# Substitutions in a minibinder against C02F12.5

The target was the BPTI/Kunitz inhibitor domain-containing protein C02F12.5 of *Caenorhabditis elegans*.

Target sequence: QYACSSELKFGTACSENKTSTKWYYDSKLLFCYPYKYLGCGEGSNSFESNENCLESCKPADQFSCGGNTGPDGVCFAHGDQGCKKGTVCVMGGMVGFCCDKKIQDEWNKENSPKCLKGQVVQFKQWFGMTPLIGRSCSHNFCPEKSTCVQGKWTAYCCQ

Starting binder sequence: GLFRSLSDEELRELSEFLAKYYGFNVSDEQIDNVIKYAKEKYPGSTVLQYVRLFVSVLFRYFR

Predicted structure:
């Protein structure tokens, strides 16, 4: 879909509209992330919710190694001994990828962020409260009274 | 159907197994809400239909 491959545009501040949180599909990490839209000049890669973005841009059978890194082989079951030492099998549907274990551990850690002080800011998804994870603190997606913490691939908010 | 054959605990255990098998971090609350959704929208689901639904939720909404 053209919208899903378009570059992120924050827009420009204008008197007609206030800033708001919107979502975009990041083709580098193959997932949807929040950003602060400035009010005018909206690009095509812009969605009103996490759900709308993922339903529009992320196929339900798409999978990858953490950080969208390249696999070092294929595997057929969780724990498959066919993966080389230092890699682990990350399952898709019937086939999996042998992914670097250190990278997978780092990626999984970013999927479950923990704050040194306060709690991770959540947003409401249709299946419940979910950590609010963005691509970069420079996208200004964290709410007021929270602190953005930047990781290797993604960022989160502590409040 | 599945929802008459398996207890909520058994459905949770199945869902936890699927999340772990595919490598996704999913909370108990999220699992319970997906089960509730499935019961409301697809009350006549088979085991395979629920597995397909839950796995599609994993791959669509989780990283």
């Amino acid at each position: 879909q053209y919208a899903c491959s378009s570059e992120l545009k924050f827009g420009t501040a204008c008197s007609e509209n206030k800033t708001s949180t919107k979502w975009y599909y990041d083709s580098k990490l193959l997932f949807c992330y929040p950003y602060k839209y400035l009010g005018c000049g909206e690009g095509s890669n812009s969605f009103e919710s996490n759900e709308n973005c993922l339903e529009s841009c992320k196929p339900a059978d798409q999978f990858s190694c953490g950080g969208n890194t390249g696999p070092d082989g294929v595997c057929f079951a969780h724990g498959d001994q066919g993966c080389k030492k230092g890699t682990v099998c990350v399952m898709g549907g019937m086939v999996g990828f042998c992914c670097d274990k250190k990278i997978q551990d780092e990626w999984n850690k970013e999927n479950s962020p923990k704050c040194l002080k306060g709690q991770v800011v959540q947003f409401k998804q249709w299946f419940g409260m979910t950590p609010l994870i963005g691509r970069s603190c420079s996208h200004n997606f964290c709410p007021e009274k929270s602190t953005c913490v930047q990781g290797k691939w993604t960022a989160y908010c502590c409040q | 159907g599945l929802f008459r054959s398996l207890s909520d605990e058994e459905l949770r255990e199945l869902s936890e197994f699927l999340a772990k098998y595919y490598g996704f971090n999913v909370s108990d609350e999220q699992i319970d809400n997906v089960i509730k959704y499935a019961k409301e929208k697809y009350p006549g689901s088979t085991v395979l239909q629920y597995v397909r639904l839950f796995v599609s939720v994993l791959f669509r909404y989780f990283r």

All structures were modeled, so every binding outcome is a prediction rather than a measurement.

## 1. Val34 to Trp, Arg60 to Ser

With Val34 to Trp in helix 2 and Arg60 to Ser in helix 3, the binder's predicted hold loosened greatly. Arg60 had hydrogen-bonded to the backbone of target Leu54, Glu55 and Lys58, a stretch that the short serine only grazed. Trp34 kept valine's contact with target Trp126 but lost Phe127. Either substitution could have been responsible. The starting design remained the parent, the best design so far and the basis of the next mutant.

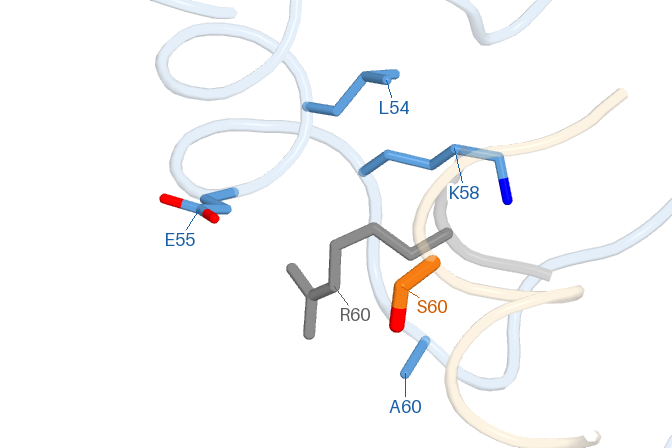
Arg60 to Ser, with the old side chain gray, the new one orange, and target Leu54, Glu55, Lys58 and Ala60 blue. Here and below, any dashes link polar atoms that lie close in one sampled model; a bond that most other predictions lack is treated as absent in the text.

## 2. Tyr21 to Phe, Gln30 to Glu, Ser45 to Met

In modeled binding, the mutant combining Tyr21 to Phe, Gln30 to Glu and Ser45 to Met fell far short of the parent. Tyr21, in helix 1, had rested against target His78 and Met91. Gln30, in helix 2, had hydrogen-bonded to target Thr130 and the Met129 backbone, while loop residue Ser45 had no regular partner. Glutamate lacks glutamine's hydrogen bond donor, which may have mattered, but the mutant could not be placed reliably on the target.

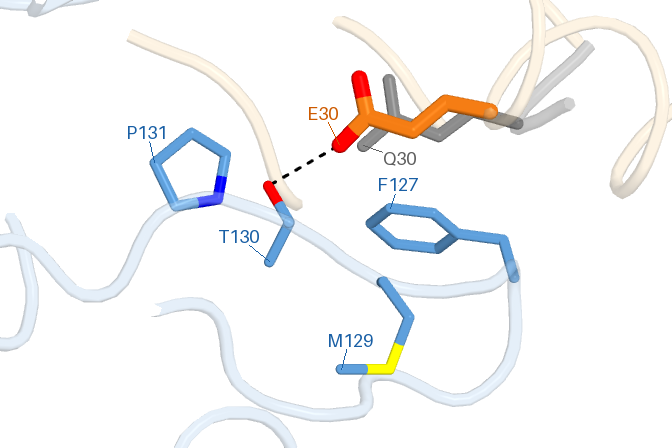
Gln30 to Glu beside target Phe127, Met129, Thr130 and Pro131.

## 3. Gln30 to Ser

Gln30 to Ser yielded a binder predicted to grip less firmly than the parent. Serine still touched target Phe127, but the hydrogen bonds to Met129 and Thr130 disappeared. A polar group alone was apparently insufficient without glutamine's reach.

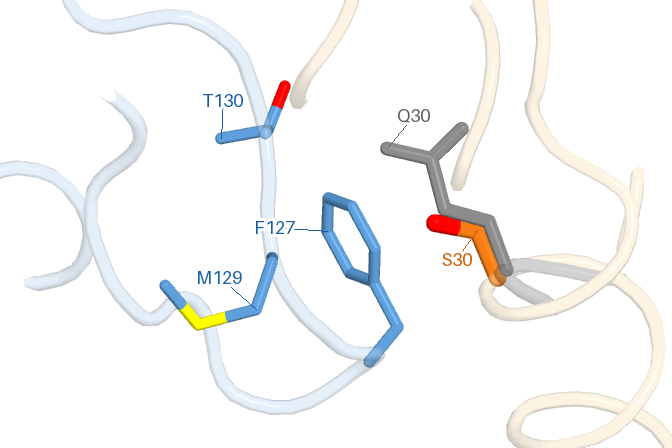
Gln30 to Ser beside target Phe127, Met129 and Thr130.

## 4. Gln30 to Thr, Asn33 to Thr, Tyr37 to Phe

For Gln30 to Thr, Asn33 to Thr and Tyr37 to Phe, all in helix 2, the model expected binding to fall. Thr30 hydrogen-bonded to the backbone of target Phe127 in place of Met129 and Thr130, while Thr33 lost asparagine's bond to that backbone. Phe37 stayed against target Trp126. Losing the two amides was a plausible cause, although their effects were not separated.

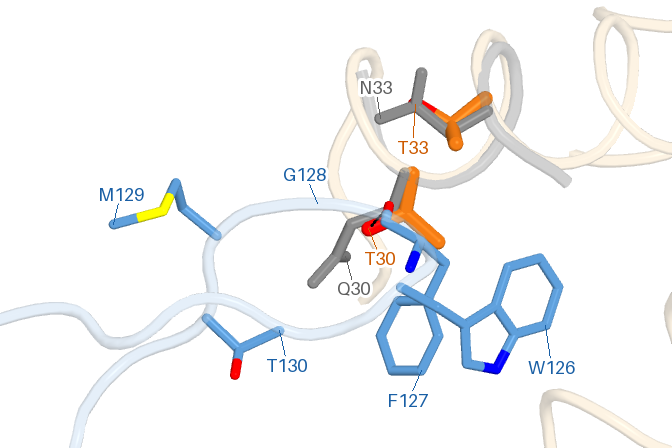
Gln30 to Thr and Asn33 to Thr beside target Trp126 through Thr130.

## 5. Phe62 to Ile

With Phe62 to Ile in the binder's tail, the computed hold weakened. Both side chains met target Phe127, but binder Val34 lost contact with target Trp126, and new contacts elsewhere did not compensate. A flat ring probably fitted this aromatic patch better than a branched side chain.

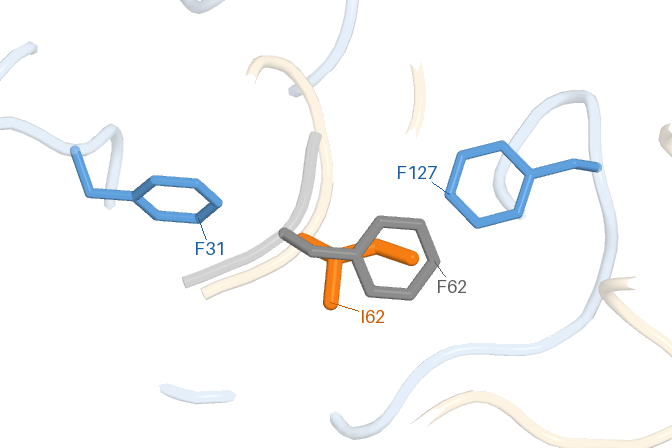
Phe62 to Ile beside target Phe31 and Phe127.

## 6. Tyr21 to Arg, Leu53 to Tyr

The mutant carrying Tyr21 to Arg and Leu53 to Tyr underperformed the parent in predicted binding. Arg21 still reached target Met91 but lost the packing and backbone hydrogen bond with His78. Tyr53, in helix 3, merely brushed target Trp126. The tyrosine ring at 21 may have offered histidine a better surface than flexible arginine did.

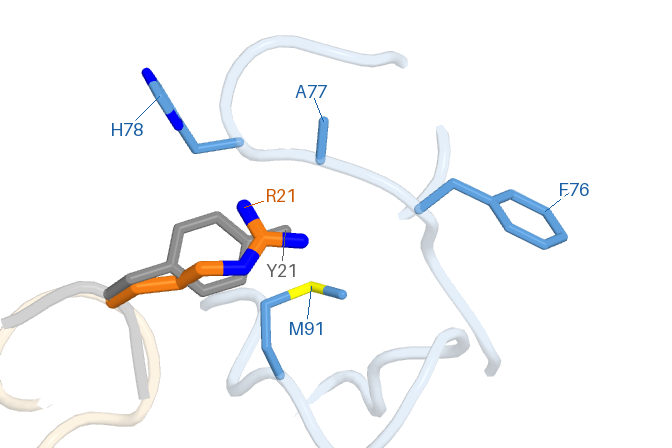
Tyr21 to Arg beside target Phe76, Ala77, His78 and Met91.

## 7. Tyr21 to Gln, Arg60 to His, Tyr61 to Ile

Tyr21 to Gln, Arg60 to His and Tyr61 to Ile yielded a binder expected to grip far less firmly. In the parent, Tyr61 of helix 3 had bridged a target helix and the Trp126–Phe127 loop, hydrogen-bonding to Glu55. Isoleucine has neither ring nor hydroxyl, and histidine lacks arginine's reach. No dependable binding arrangement emerged, perhaps because three interface residues changed together.

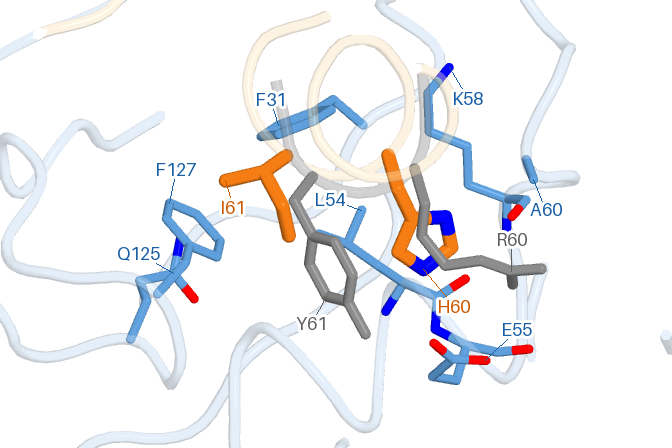
Arg60 to His and Tyr61 to Ile among target residues including Leu54, Glu55, Lys58 and Phe127.

## 8. Val34 to Ile

For Val34 to Ile, the model expected binding to rise. Like valine, isoleucine lay against target Trp126 and Phe127. Its extra carbon probably filled the space beside these rings more completely, whereas the much larger tryptophan of mutant 1 had engaged only one. This mutant became the parent.

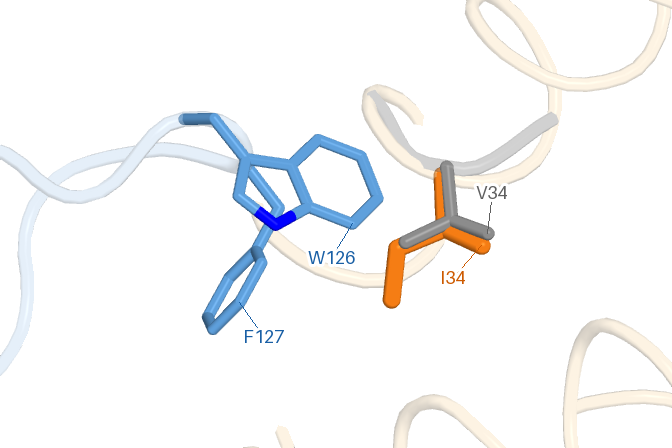
Val34 to Ile beside target Trp126 and Phe127.

## 9. Ser56 to Tyr

With Ser56 to Tyr in helix 3, the predicted hold was essentially unchanged. Tyrosine settled against target Ala60, which serine had only skimmed, but other contacts vanished, including that of binder Ile34 with target Trp126. Gains and losses may have canceled, and the substitution was not kept.

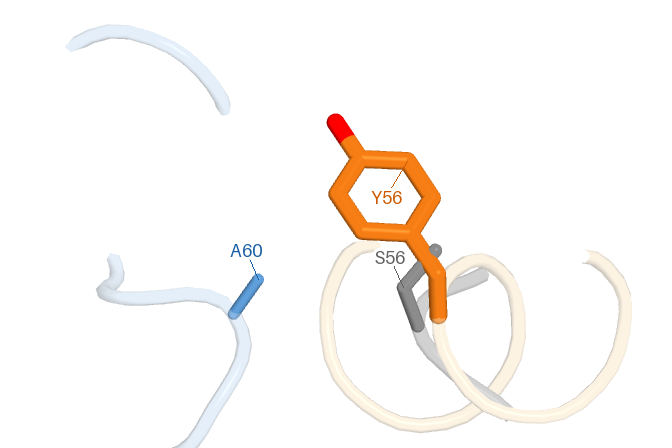
Ser56 to Tyr beside target Ala60.

## 10. Val51 to Leu

The Val51 to Leu mutant paralleled the parent in modeled binding. Neither side chain at this helix 3 position made lasting contact with the target, which probably explained the indifference. The parent was retained.

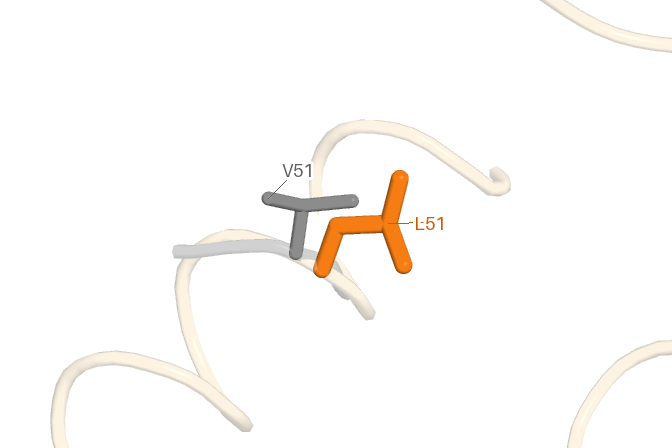
Val51 to Leu, with no target residue close enough to draw.

## 11. Glu29 to Arg, Tyr42 to Glu, Leu53 to Lys

Glu29 to Arg, Tyr42 to Glu and Leu53 to Lys yielded a binder predicted to grip slightly more firmly. Position 29, in helix 2, still only grazed target Phe127, and neither loop position 42 nor position 53 engaged the target. Elsewhere, binder Arg60 gained a salt bridge with target Glu55, and binder Tyr61 reached target Gln125. The benefit seemed indirect and could not be assigned to one substitution. All three were carried forward.

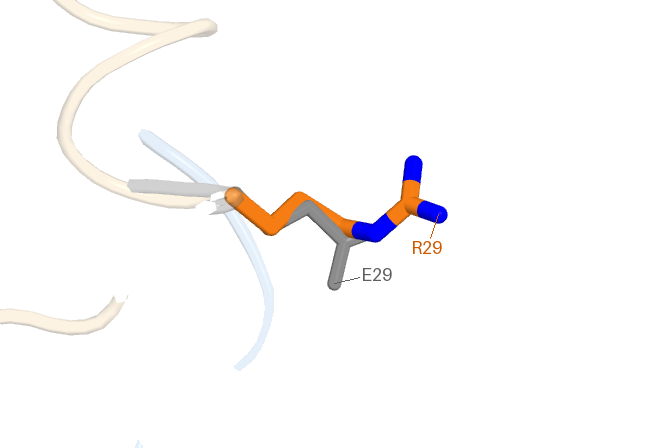
Glu29 to Arg, with no target residue close enough to draw.

## 12. Arg29 to Glu, Tyr37 to Lys, Ser56 to Tyr

For Arg29 to Glu, Tyr37 to Lys and Ser56 to Tyr, the model expected binding to hold steady. Glu29 remained peripheral, Lys37 preserved contact with target Trp126, and Tyr56 met target Ala60. Binder Arg60 lost its salt bridge, possibly offset by new hydrogen bonds from binder Arg63 to target Trp107 and Thr154. None of the substitutions was kept.

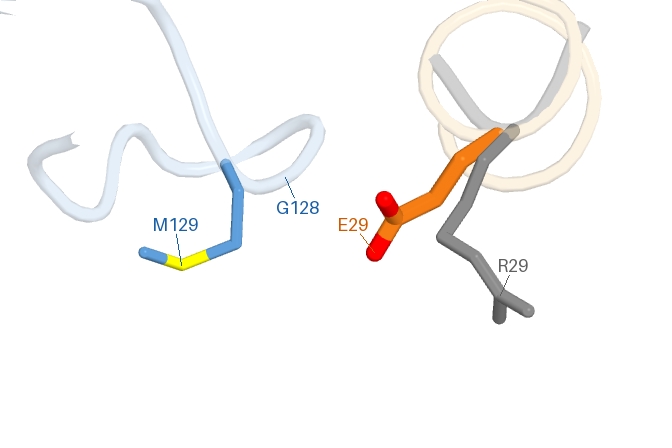
Arg29 to Glu beside target Gly128 and Met129.

## 13. Asp8 to Tyr, Ala38 to Phe

With Asp8 to Tyr in helix 1 and Ala38 to Phe in helix 2, the computed hold stayed about the same. Neither position had a consistent target partner before or after, so the added rings presumably had nothing to bind. The parent stood.

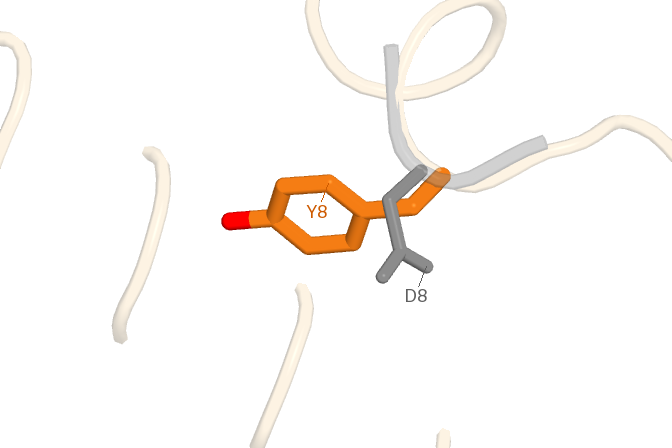
Asp8 to Tyr, with no target residue close enough to draw.

## 14. Phe24 to Lys, Val51 to Leu

The mutant with Phe24 to Lys and Val51 to Leu outperformed the parent in predicted binding. Phe24, in the loop after helix 1, had lacked a stable partner, whereas the long, amine-tipped lysine hydrogen-bonded to target Gln62. Leu51 remained out of contact and had been neutral alone in mutant 10, making Lys24 the likelier cause. Both entered the new parent.

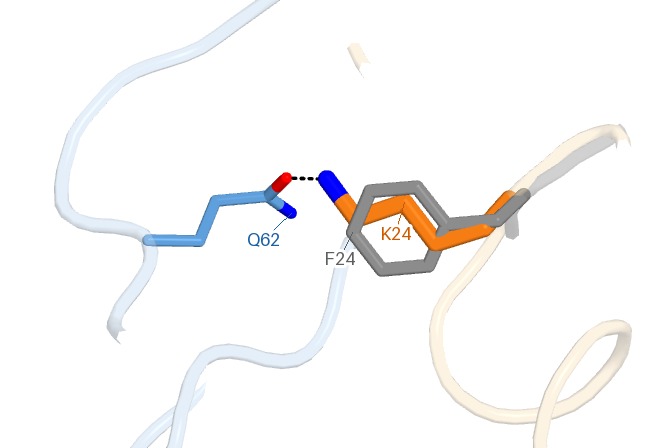
Phe24 to Lys beside target Gln62.

## 15. Tyr22 to His, Lys24 to Phe, Tyr37 to Lys

Tyr22 to His, Lys24 to Phe and Tyr37 to Lys yielded a binder with a weaker modeled grip. His22, in helix 1, kept tyrosine's contact with target Met91 and added hydrogen bonds to the Met91 and Gly92 backbone. Lys37 still met target Trp126. However, the bonds from binder position 24 to target Gln62 and from binder Gln30 to target Thr130 were lost, which may have outweighed the additions.

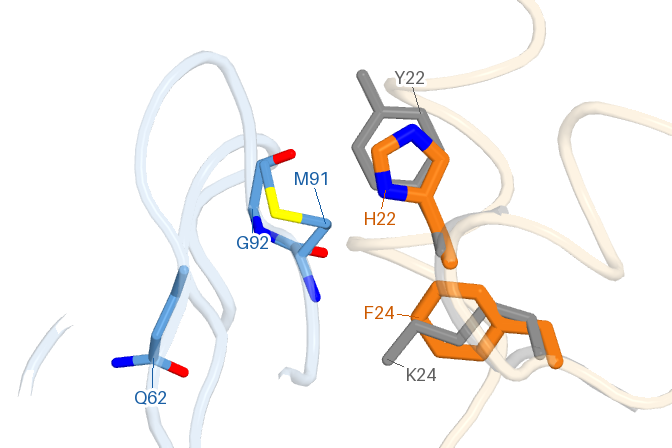
Tyr22 to His and Lys24 to Phe beside target Gln62, Met91 and Gly92.

## 16. Tyr37 to Lys

For Tyr37 to Lys alone, the model expected binding to stay level. Lysine lay against target Trp126 as tyrosine had, its methylene groups presumably standing in for the ring. This pointed to the other substitutions as the source of mutant 15's decline. The parent kept Tyr37.

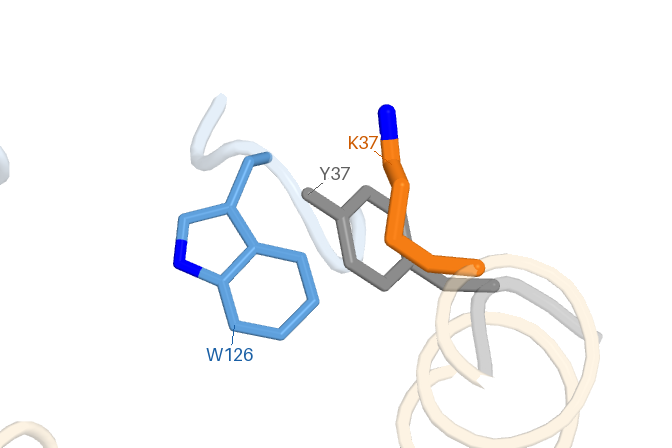
Tyr37 to Lys beside target Trp126.

## 17. Tyr21 to Phe, Lys24 to Phe

With Tyr21 to Phe and Lys24 to Phe, the predicted hold loosened. Phe21 retained target Met91 but lost His78, and Phe24 could not hydrogen-bond to target Gln62. Binder Gln30 again lost its bond to target Thr130. The result was consistent with a role for Lys24, although removing the Tyr21 hydroxyl may also have contributed.

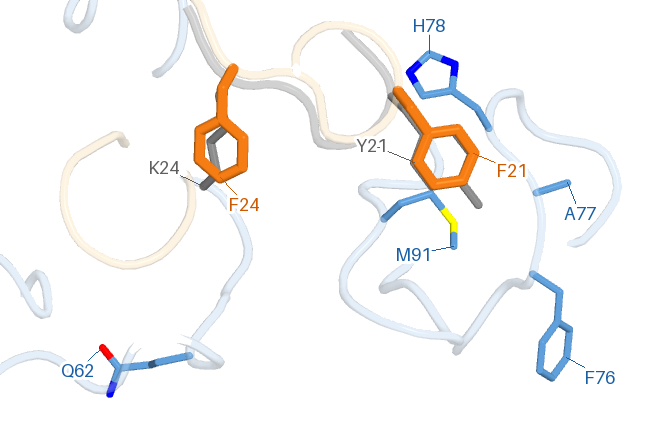
Tyr21 to Phe and Lys24 to Phe among target residues including Gln62, His78 and Met91.

## The best design and the target's preferences

Mutant 14 was the best overall, with predicted binding far better than that of the starting design. It carried Phe24 to Lys, Glu29 to Arg, Val34 to Ile, Tyr42 to Glu, Val51 to Leu and Leu53 to Lys.

Final binder sequence: GLFRSLSDEELRELSEFLAKYYGKNVSDRQIDNIIKYAKEKEPGSTVLQYLRKFVSVLFRYFR

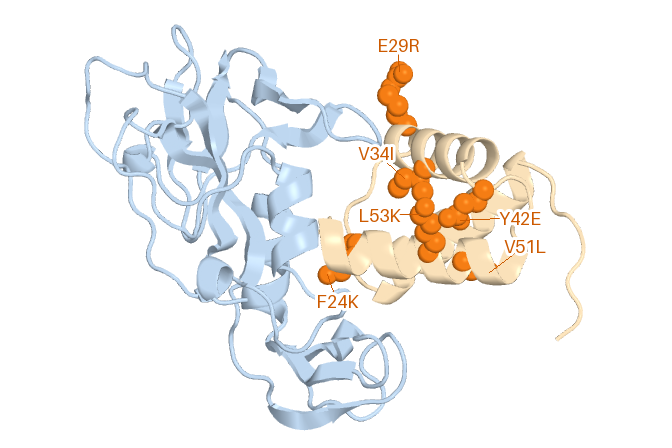
The final complex, with the target pale blue, the binder pale orange, and side chains that differ from the start as orange spheres.

The predictions favored surrounding target Trp126 and Phe127 with nonpolar surface from binder Ile34, Val57, Tyr61 and Phe62. Isoleucine was preferred to valine at 34 and a ring to isoleucine at 62, while 37 accepted tyrosine or lysine. Binder Tyr21 and Tyr22 covered a second patch around target Met91.

Among polar contacts, they favored binder amides at 30 and 33 along target Phe127 to Thr130, and lysine at 24 for target Gln62. Binder Arg60 and Tyr61 engaged the target helix at Leu54 and Glu55, while binder Arg63, never varied, lay against target Phe31, Trp107 and Asn111.

The predictions argued against shortening binder Gln30 and against replacing Tyr21, Lys24, Arg60 or Tyr61, although those four were replaced only alongside other substitutions. Adding aromatic bulk at the rim of the interface or away from it brought no predicted gain.